# Interface edits in an antibody Fv against an N4 Gp49/Sf6 gene 66 family protein

The target was a protein of the phage N4 Gp49/phage Sf6 gene 66 family, from Alphaproteobacteria.

Target sequence: MDSLKLGDAAAAAVSKTDNRVTLDSMIAKVEATEYLWPDVMPHMTICVIRLKNGFSLVGKSAPADPENFDLDLGQKFAFEDAVRQMWPLEGYALRERMAGEA

Starting Fv, numbered sequentially along each chain: VH: QVQLVQSGAEVKKPGASVKVSCKAFGYTFTDSAIHWVRQAPGQGLEWVGWIEPEWGVTKYAQKFQGRVTMTRDTSISTAYMELSRLRSDDTAVYYCARLPLSLMEGDNIVWGQGTMVTVSS VL: DIQMTQSPSSVSASVGDRVTIACRASQDIINYLNWYQQRPGKAPQLLIYAASRLQSGVPSRFSGSGSGTDFTLTINSLQPEDFATYYCQQQRQLPVTFGGGTKLEIK

Backbone model:
Amino acid sequence: MDSLKLGDAAAAAVSKTDNRVTLDSMIAKVEATEYLWPDVMPHMTICVIRLKNGFSLVGKSAPADPENFDLDLGQKFAFEDAVRQMWPLEGYALRERMAGEA
Amino acid sequence: QVQLVQSGAEVKKPGASVKVSCKAFGYTFTDSAIHWVRQAPGQGLEWVGWIEPEWGVTKYAQKFQGRVTMTRDTSISTAYMELSRLRSDDTAVYYCARLPLSLMEGDNIVWGQGTMVTVSS
Amino acid sequence: DIQMTQSPSSVSASVGDRVTIACRASQDIINYLNWYQQRPGKAPQLLIYAASRLQSGVPSRFSGSGSGTDFTLTINSLQPEDFATYYCQQQRQLPVTFGGGTKLEIK
Repeated sequence: MDSLKLGDAAAAAVSKTDNRVTLDSMIAKVEATEYLWPDVMPHMTICVIRLKNGFSLVGKSAPADPENFDLDLGQKFAFEDAVRQMWPLEGYALRERMAGEA
Repeated sequence: QVQLVQSGAEVKKPGASVKVSCKAFGYTFTDSAIHWVRQAPGQGLEWVGWIEPEWGVTKYAQKFQGRVTMTRDTSISTAYMELSRLRSDDTAVYYCARLPLSLMEGDNIVWGQGTMVTVSS
Repeated sequence: DIQMTQSPSSVSASVGDRVTIACRASQDIINYLNWYQQRPGKAPQLLIYAASRLQSGVPSRFSGSGSGTDFTLTINSLQPEDFATYYCQQQRQLPVTFGGGTKLEIK
């Protein structure tokens, strides 16, 4: 399930101005991605993203049952988890920019 | 029926670029990553890289960093691999592959038919 | 990166023989190992996944075993159509890596 796209669609549906953080804008800020599988949790996938401004975020994914581990899905979900954390940060940054313009 | 269909053979000169396509059928394209693997004549299989098609996230083998670009067009369920500054030792068959670990019914490992890329002066 | 070491690099055998091919991983890959058969000019074809599970449509004379770092592909009662190159491949983590291959030649 892709909660990022659902959340973005909901925000777009109620927007009256162009002043919002979009999912496309967040994805566009991702500059680099790296994946790790820690030895203590071998079925956990960790995704580190670096943003174009140098800031970084860490996402993770692991199945409740290790038998359900999938390499590619683990990477996808860990990346989504990292991007999801951008929303409140980008929202704060947008509010600061708006306050400066007022 | 899950299937990956690749573009046709290419002959290139050293220094040129090649772009190979891989069209997916029979599954939701954005649910599964596409791996690119090559095989030089008489040689083994060598991983080139990977693209996750929903978000466009890529990872490349270190030896191809700076020369390979993997992209996709989700509207036509197609992945692409472009290799630049071609050398004669890039002559190989290039495969795309879908490699799910959990092979539940209907969820299969699938390889494309391969695309021969020949680099000759 | 996880290195996959495959042995022997080639084997010569007769129809009816039992052939064993070994694959060793440089670190624990649990059971995330596939075996492929490749005929000349063709894409690899999956034989075994999850170390020991037989792919649909593959003859029962093929079997896989092992876990952790040591894995084996066994072909019981070798047939003429089994002349091919065999590869192991791990997908425990990126990059996905392959064994060097075992060329099976029929005497």

All structures and binding outcomes described here were computed, and none was measured.

1. Heavy L99Q, in CDR-H3, presumably made the Fv a poorer binder than the starting design, which remained the template. The leucine had only grazed target D72, and the glutamine variant could not be placed reliably. So marginal a contact hardly explains the loss, though the leucine may have supported its own loop.

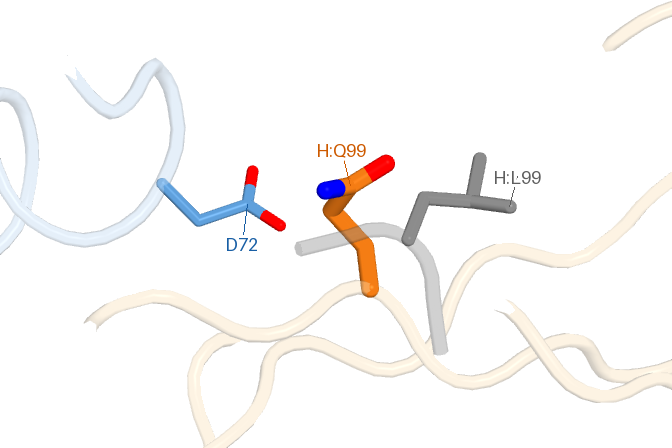
Heavy L99Q near target D72, with the variant overlaid on the template's pose, the old side chain gray, the new one orange and the target blue. Each close-up shows one of several predicted models, with close polar atoms joined by dashes; the description keeps to bonds found in a majority of the models.

2. All told, the heavy W55Y variant was predicted to bind more strongly, and it became the template. This CDR-H2 tryptophan had spread across target D2, L4, K5, L23, I27, F79 and E80, hydrogen bonding to E80. Tyrosine kept that bond and packed against target I27, K76, F79 and E80. The smaller ring may have fitted this helical surface better while still offering a donor to the carboxylate.

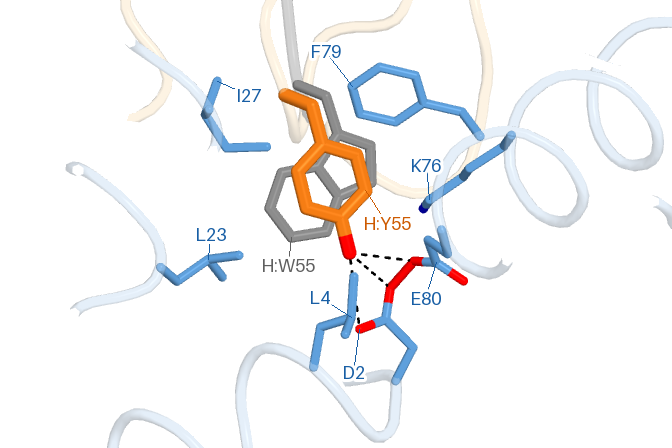
Heavy W55Y among target D2, L4, L23, I27, K76, F79 and E80.

3. Variant heavy K59Y behaved in the model as a compromised binder and was dropped. The CDR-H2 lysine had hydrogen bonded to the backbone of target T33 and rested on Y35 in the same strand, whereas tyrosine kept only the packing. Light I30 gained contact with target P42, but heavy W50, E54 and V57 each lost an interaction. Releasing the strand probably unsettled the neighbouring residues.

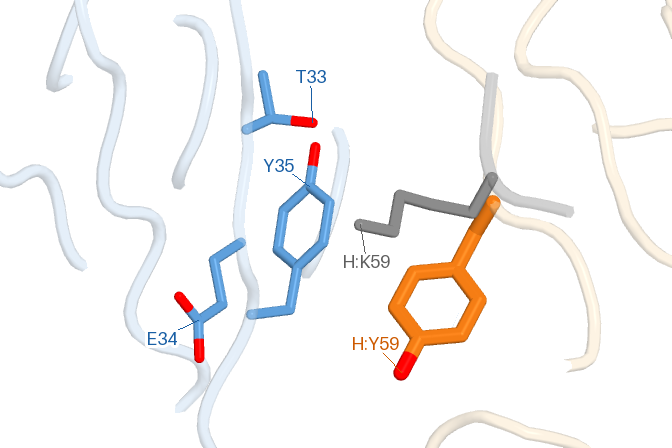
Heavy K59Y beside target T33, E34 and Y35.

4. The heavy L103F variant was expected to bind about as strongly as the template, which was retained. The CDR-H3 leucine had lain against E67 in a target loop, and phenylalanine found no lasting partner. That packing apparently contributed little.

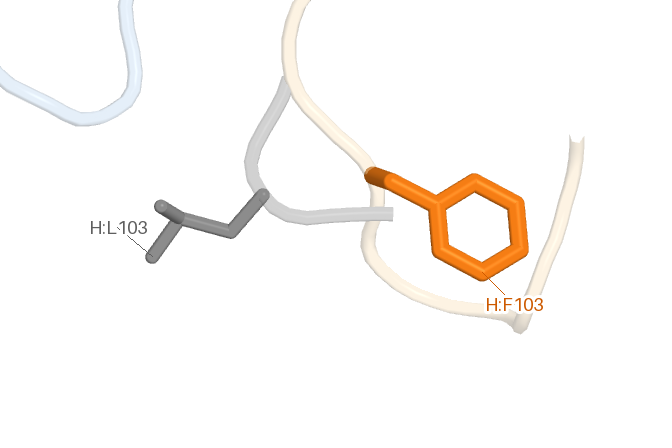
Heavy L103F, with the template overlaid on the variant's pose and no target residue near enough to draw.

5. Heavy L103A presumably left binding on par with the template, and it was not adopted. Alanine also gave up the contact with target E67. With both a larger and a smaller residue tolerated, this side chain looked peripheral.

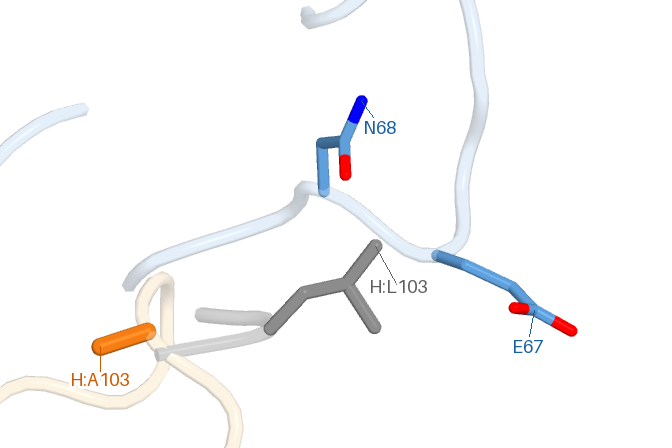
Heavy L103A near target E67 and N68.

6. On balance, the light Q93N variant was computed to bind more weakly and was set aside. Both amides packed against target W37 from CDR-L3. Across the interface, heavy E54 lost its salt bridge to target K5, but the local contacts offered no explanation.

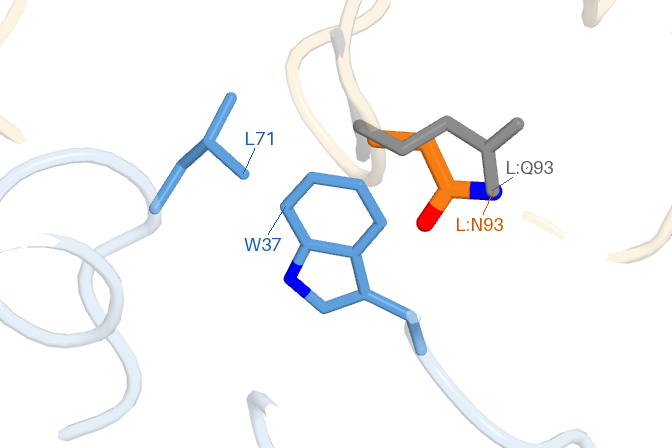
Light Q93N with target W37 and L71.

7. Variant heavy V57G was modelled as a severely compromised binder, so the template stood. The CDR-H2 valine had packed against both strand residue T33 and helix residue F79 of the target, and the glycine variant had no dependable pose. Removing the side chain likely cost hydrophobic packing and also made the loop more flexible.

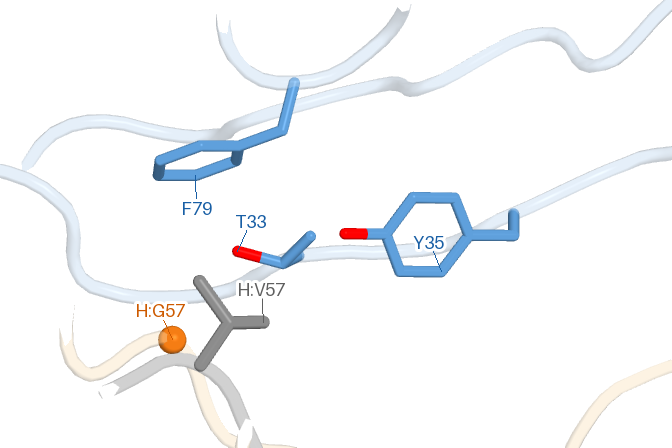
Heavy V57G with target T33, Y35 and F79.

8. The variant combining heavy E54T and Y55M was expected to bind far less strongly and was discarded. The glutamate had formed salt bridges with target K5 and K76, despite lying near the acidic D2 and E80, while the tyrosine had supplied aromatic packing and the bond to target E80. Neither replacement could be positioned with confidence. Losing the charge, the ring or both could have been responsible.

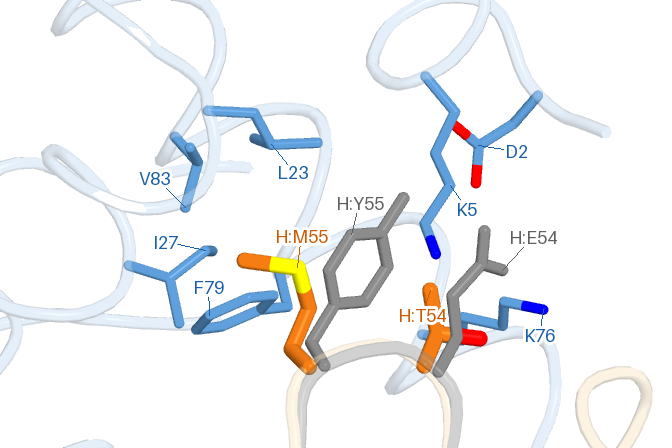
Heavy E54T and Y55M overlaid on the template's pose, with target D2, K5, L23, I27, K76, F79 and V83.

9. Heavy W50T together with light V96L presumably made the binder superior to the template, and both edits were carried forward. The CDR-H2 tryptophan had packed against target Y35 and Q75 and hydrogen bonded to D72, yet threonine made no persistent contact. In CDR-L3, leucine merely brushed target L71, as valine had. These contacts did not explain the gain, and neither edit was tested alone.

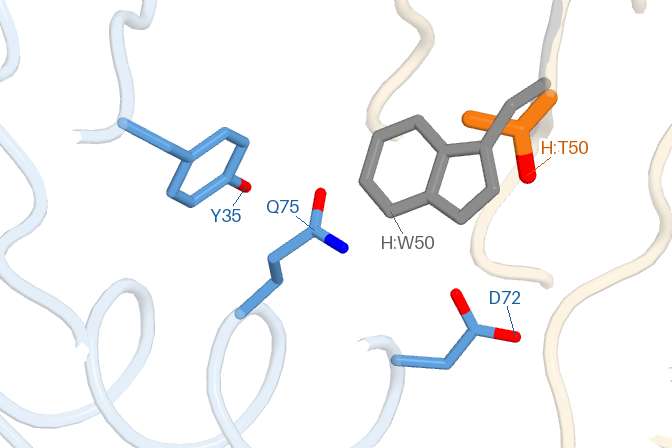
Heavy W50T with target Y35, D72 and Q75.

10. All told, the variant with heavy E54K and light R92G was predicted to bind far more weakly, and it was rejected. In this template, heavy E54 had packed against target K5 and formed a salt bridge with K76. Light R92 had lain against target W37 and P42, bonding to the proline's backbone. No reliable pose emerged. Putting positive charge beside the target's lysines and stripping a CDR-L3 side chain were both plausible costs, but they could not be separated.

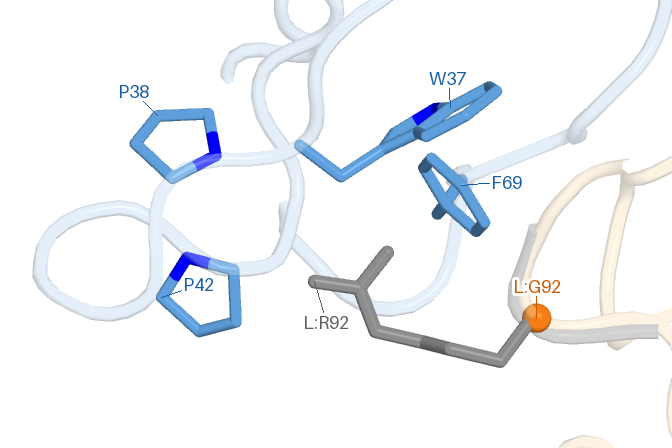
Light R92G overlaid on the template's pose, with target W37, P38, P42 and F69.

11. Variant light Y32R behaved in the model as equivalent to the template and was not kept. The CDR-L1 tyrosine had hydrogen bonded to target H43 and packed against H43 and F69. Arginine stayed on target F69 and bonded to the P66 backbone instead. Heavy L101 lost its packing on target D70, and light R92 its bond to target P42, so gains and losses may have cancelled.

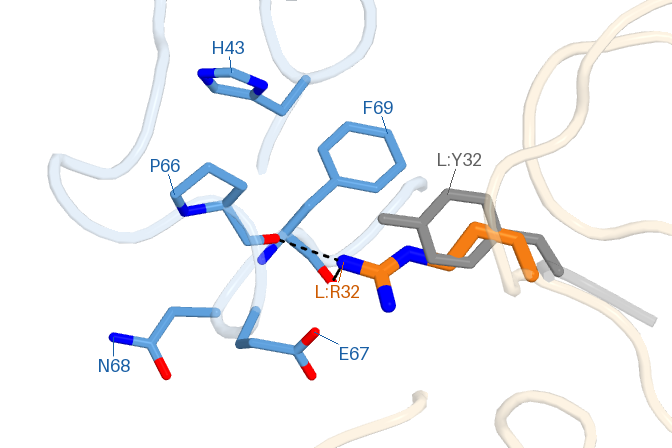
Light Y32R with target H43, P66, E67, N68 and F69.

12. The light Q91F variant was expected to bind more strongly and became the template. The CDR-L3 glutamine had scarcely reached target L71, whereas phenylalanine packed against target F69. Heavy L101 exchanged its contacts with target D70 for a backbone-to-backbone hydrogen bond with L71. Light R92 gained a salt bridge to target D39, and light Y32 lost its bond to target H43. Aromatic packing against the target loop probably drove the improvement, perhaps helped by these adjustments.

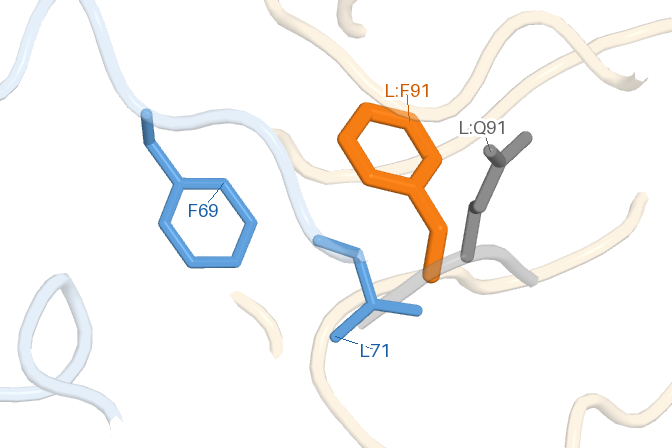
Light Q91F with target F69 and L71.

13. Heavy E52Y presumably made the binder inferior to the template, and it was dropped. The CDR-H2 glutamate had formed a salt bridge with target K76, while tyrosine turned to target D72 and Q75, hydrogen bonding to the latter. Heavy T30 lost its bond to target K76, heavy E54 its packing on that lysine, and heavy V57 its contact with target T33. The new contacts apparently could not repay the looser hold on the lysine.

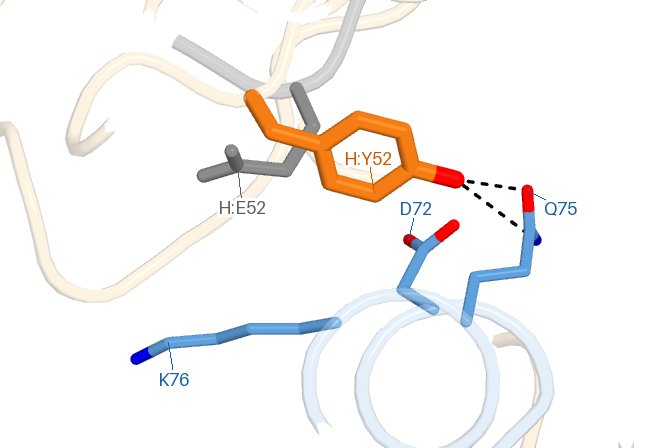
Heavy E52Y with target D72, Q75 and K76.

14. Overall, the light Q93G variant was computed to bind much as the template did, and it was not adopted. Glutamine had packed against target W37, whereas glycine only skimmed W37 and L71. That packing therefore seemed dispensable in this template, which left the earlier asparagine penalty unexplained.

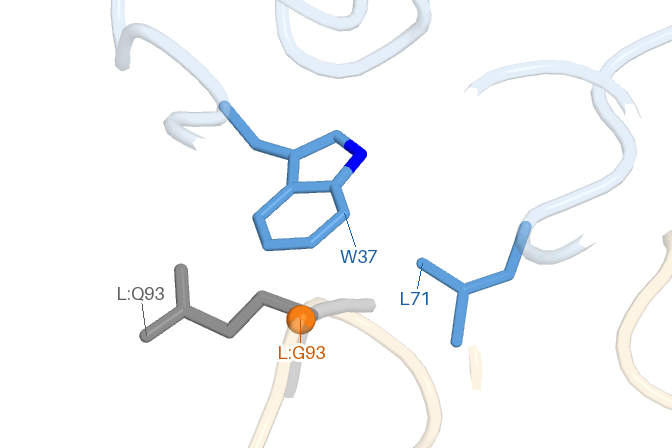
Light Q93G with target W37 and L71.

15. Variant light Y32T was modelled as an equivalent binder, leaving the template unchanged. Like tyrosine, threonine packed against target F69. Heavy L103 gained packing and a backbone hydrogen bond with that same residue, heavy M104 reached target E67, and heavy E54 no longer lay close to target D2. An aromatic ring seemed unnecessary at light position 32.

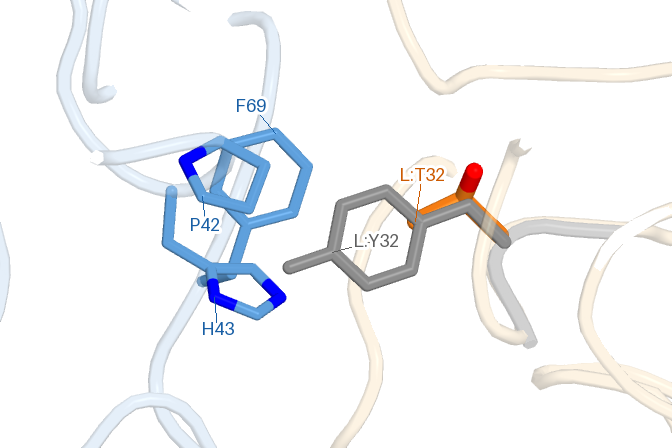
Light Y32T with target P42, H43 and F69.

16. The heavy S102A variant was predicted to bind about as strongly as the template and was not carried forward. Serine and alanine both packed against target D70 from CDR-H3, suggesting that the hydroxyl added little. Heavy L103 again gained packing and a backbone bond with target F69, without evident benefit.

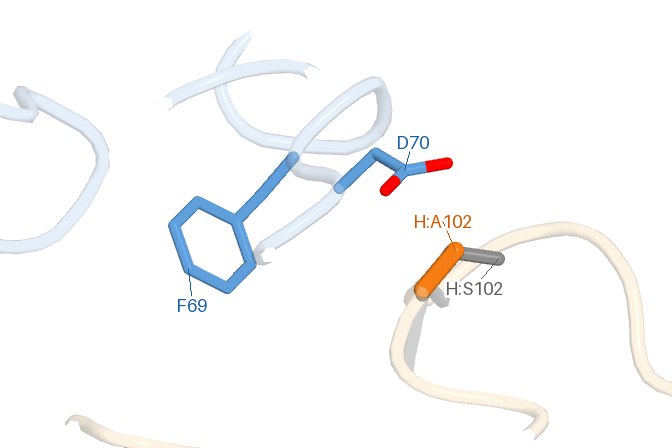
Heavy S102A with target F69 and D70.

17. Heavy E52D combined with light Y32R presumably made the binder far inferior to the template, and the pair was rejected. Aspartate lost the packing and salt bridge with target K76, and heavy E54 also stopped packing against that lysine. Arginine kept contact with target F69 and bonded to the backbones of E67 and F69. Because light Y32R alone had been neutral in an earlier template, the shortened acid was the likelier cause, although it was never tested separately.

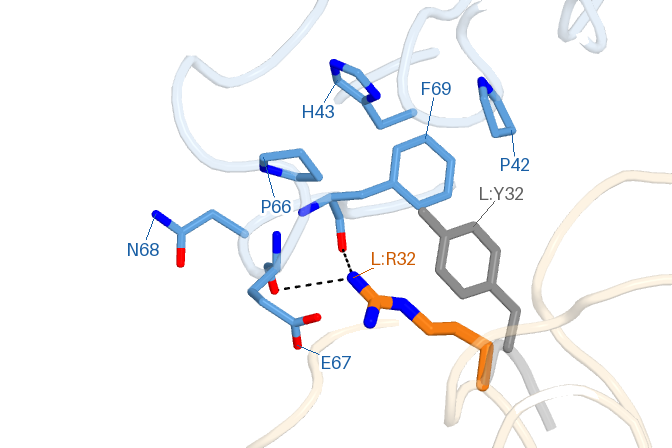
Light Y32R with target P42, H43, P66, E67, N68 and F69.

The best design overall was variant 12, carrying heavy W50T and W55Y with light Q91F and V96L. It was predicted to bind far better than the starting Fv, and its interface was modelled with confidence.

Final sequence: VH: QVQLVQSGAEVKKPGASVKVSCKAFGYTFTDSAIHWVRQAPGQGLEWVGTIEPEYGVTKYAQKFQGRVTMTRDTSISTAYMELSRLRSDDTAVYYCARLPLSLMEGDNIVWGQGTMVTVSS VL: DIQMTQSPSSVSASVGDRVTIACRASQDIINYLNWYQQRPGKAPQLLIYAASRLQSGVPSRFSGSGSGTDFTLTINSLQPEDFATYYCQQFRQLPLTFGGGTKLEIK

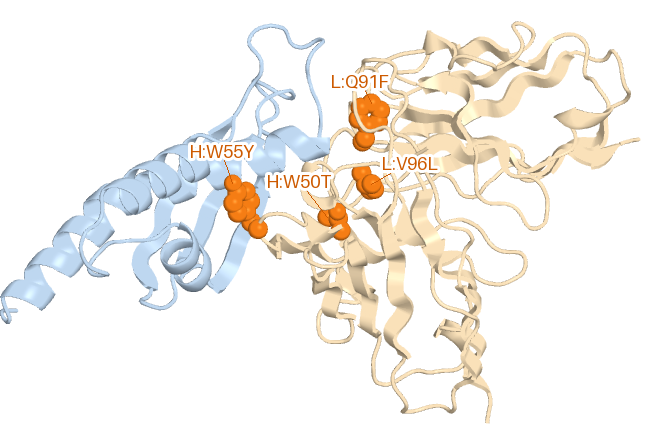
The whole final complex, with the target pale blue, the binder pale orange and the side chains that differ from the start as orange spheres.

The predictions favored a binder whose heavy chain gripped the target helix bearing K76, F79 and E80. Glutamates at heavy 52 and 54 paired with target K76, and the latter also with K5. Tyrosine did better than tryptophan at heavy 55, combining ring packing with a bond to target E80. Valine at heavy 57 spanned the helix and the neighbouring strand, and lysine at heavy 59 held that strand's backbone.

On the light chain, the predictions favored phenylalanine at 91 against target F69, alongside an arginine at 92 that reached target W37, D39 and P42. Heavy T50 and light L96 were supported only as a pair. Light 32 and heavy 102 and 103 tolerated the single edits tried, and extra contacts there did not bring better predicted binding.

The edits to avoid, by these predictions, were those that loosened the acidic hold on target K76, removed the side chain at heavy 57 or gave up the backbone bond from heavy 59. Glutamine at heavy 99 and asparagine at light 93 were also disfavored, for reasons the contacts did not reveal.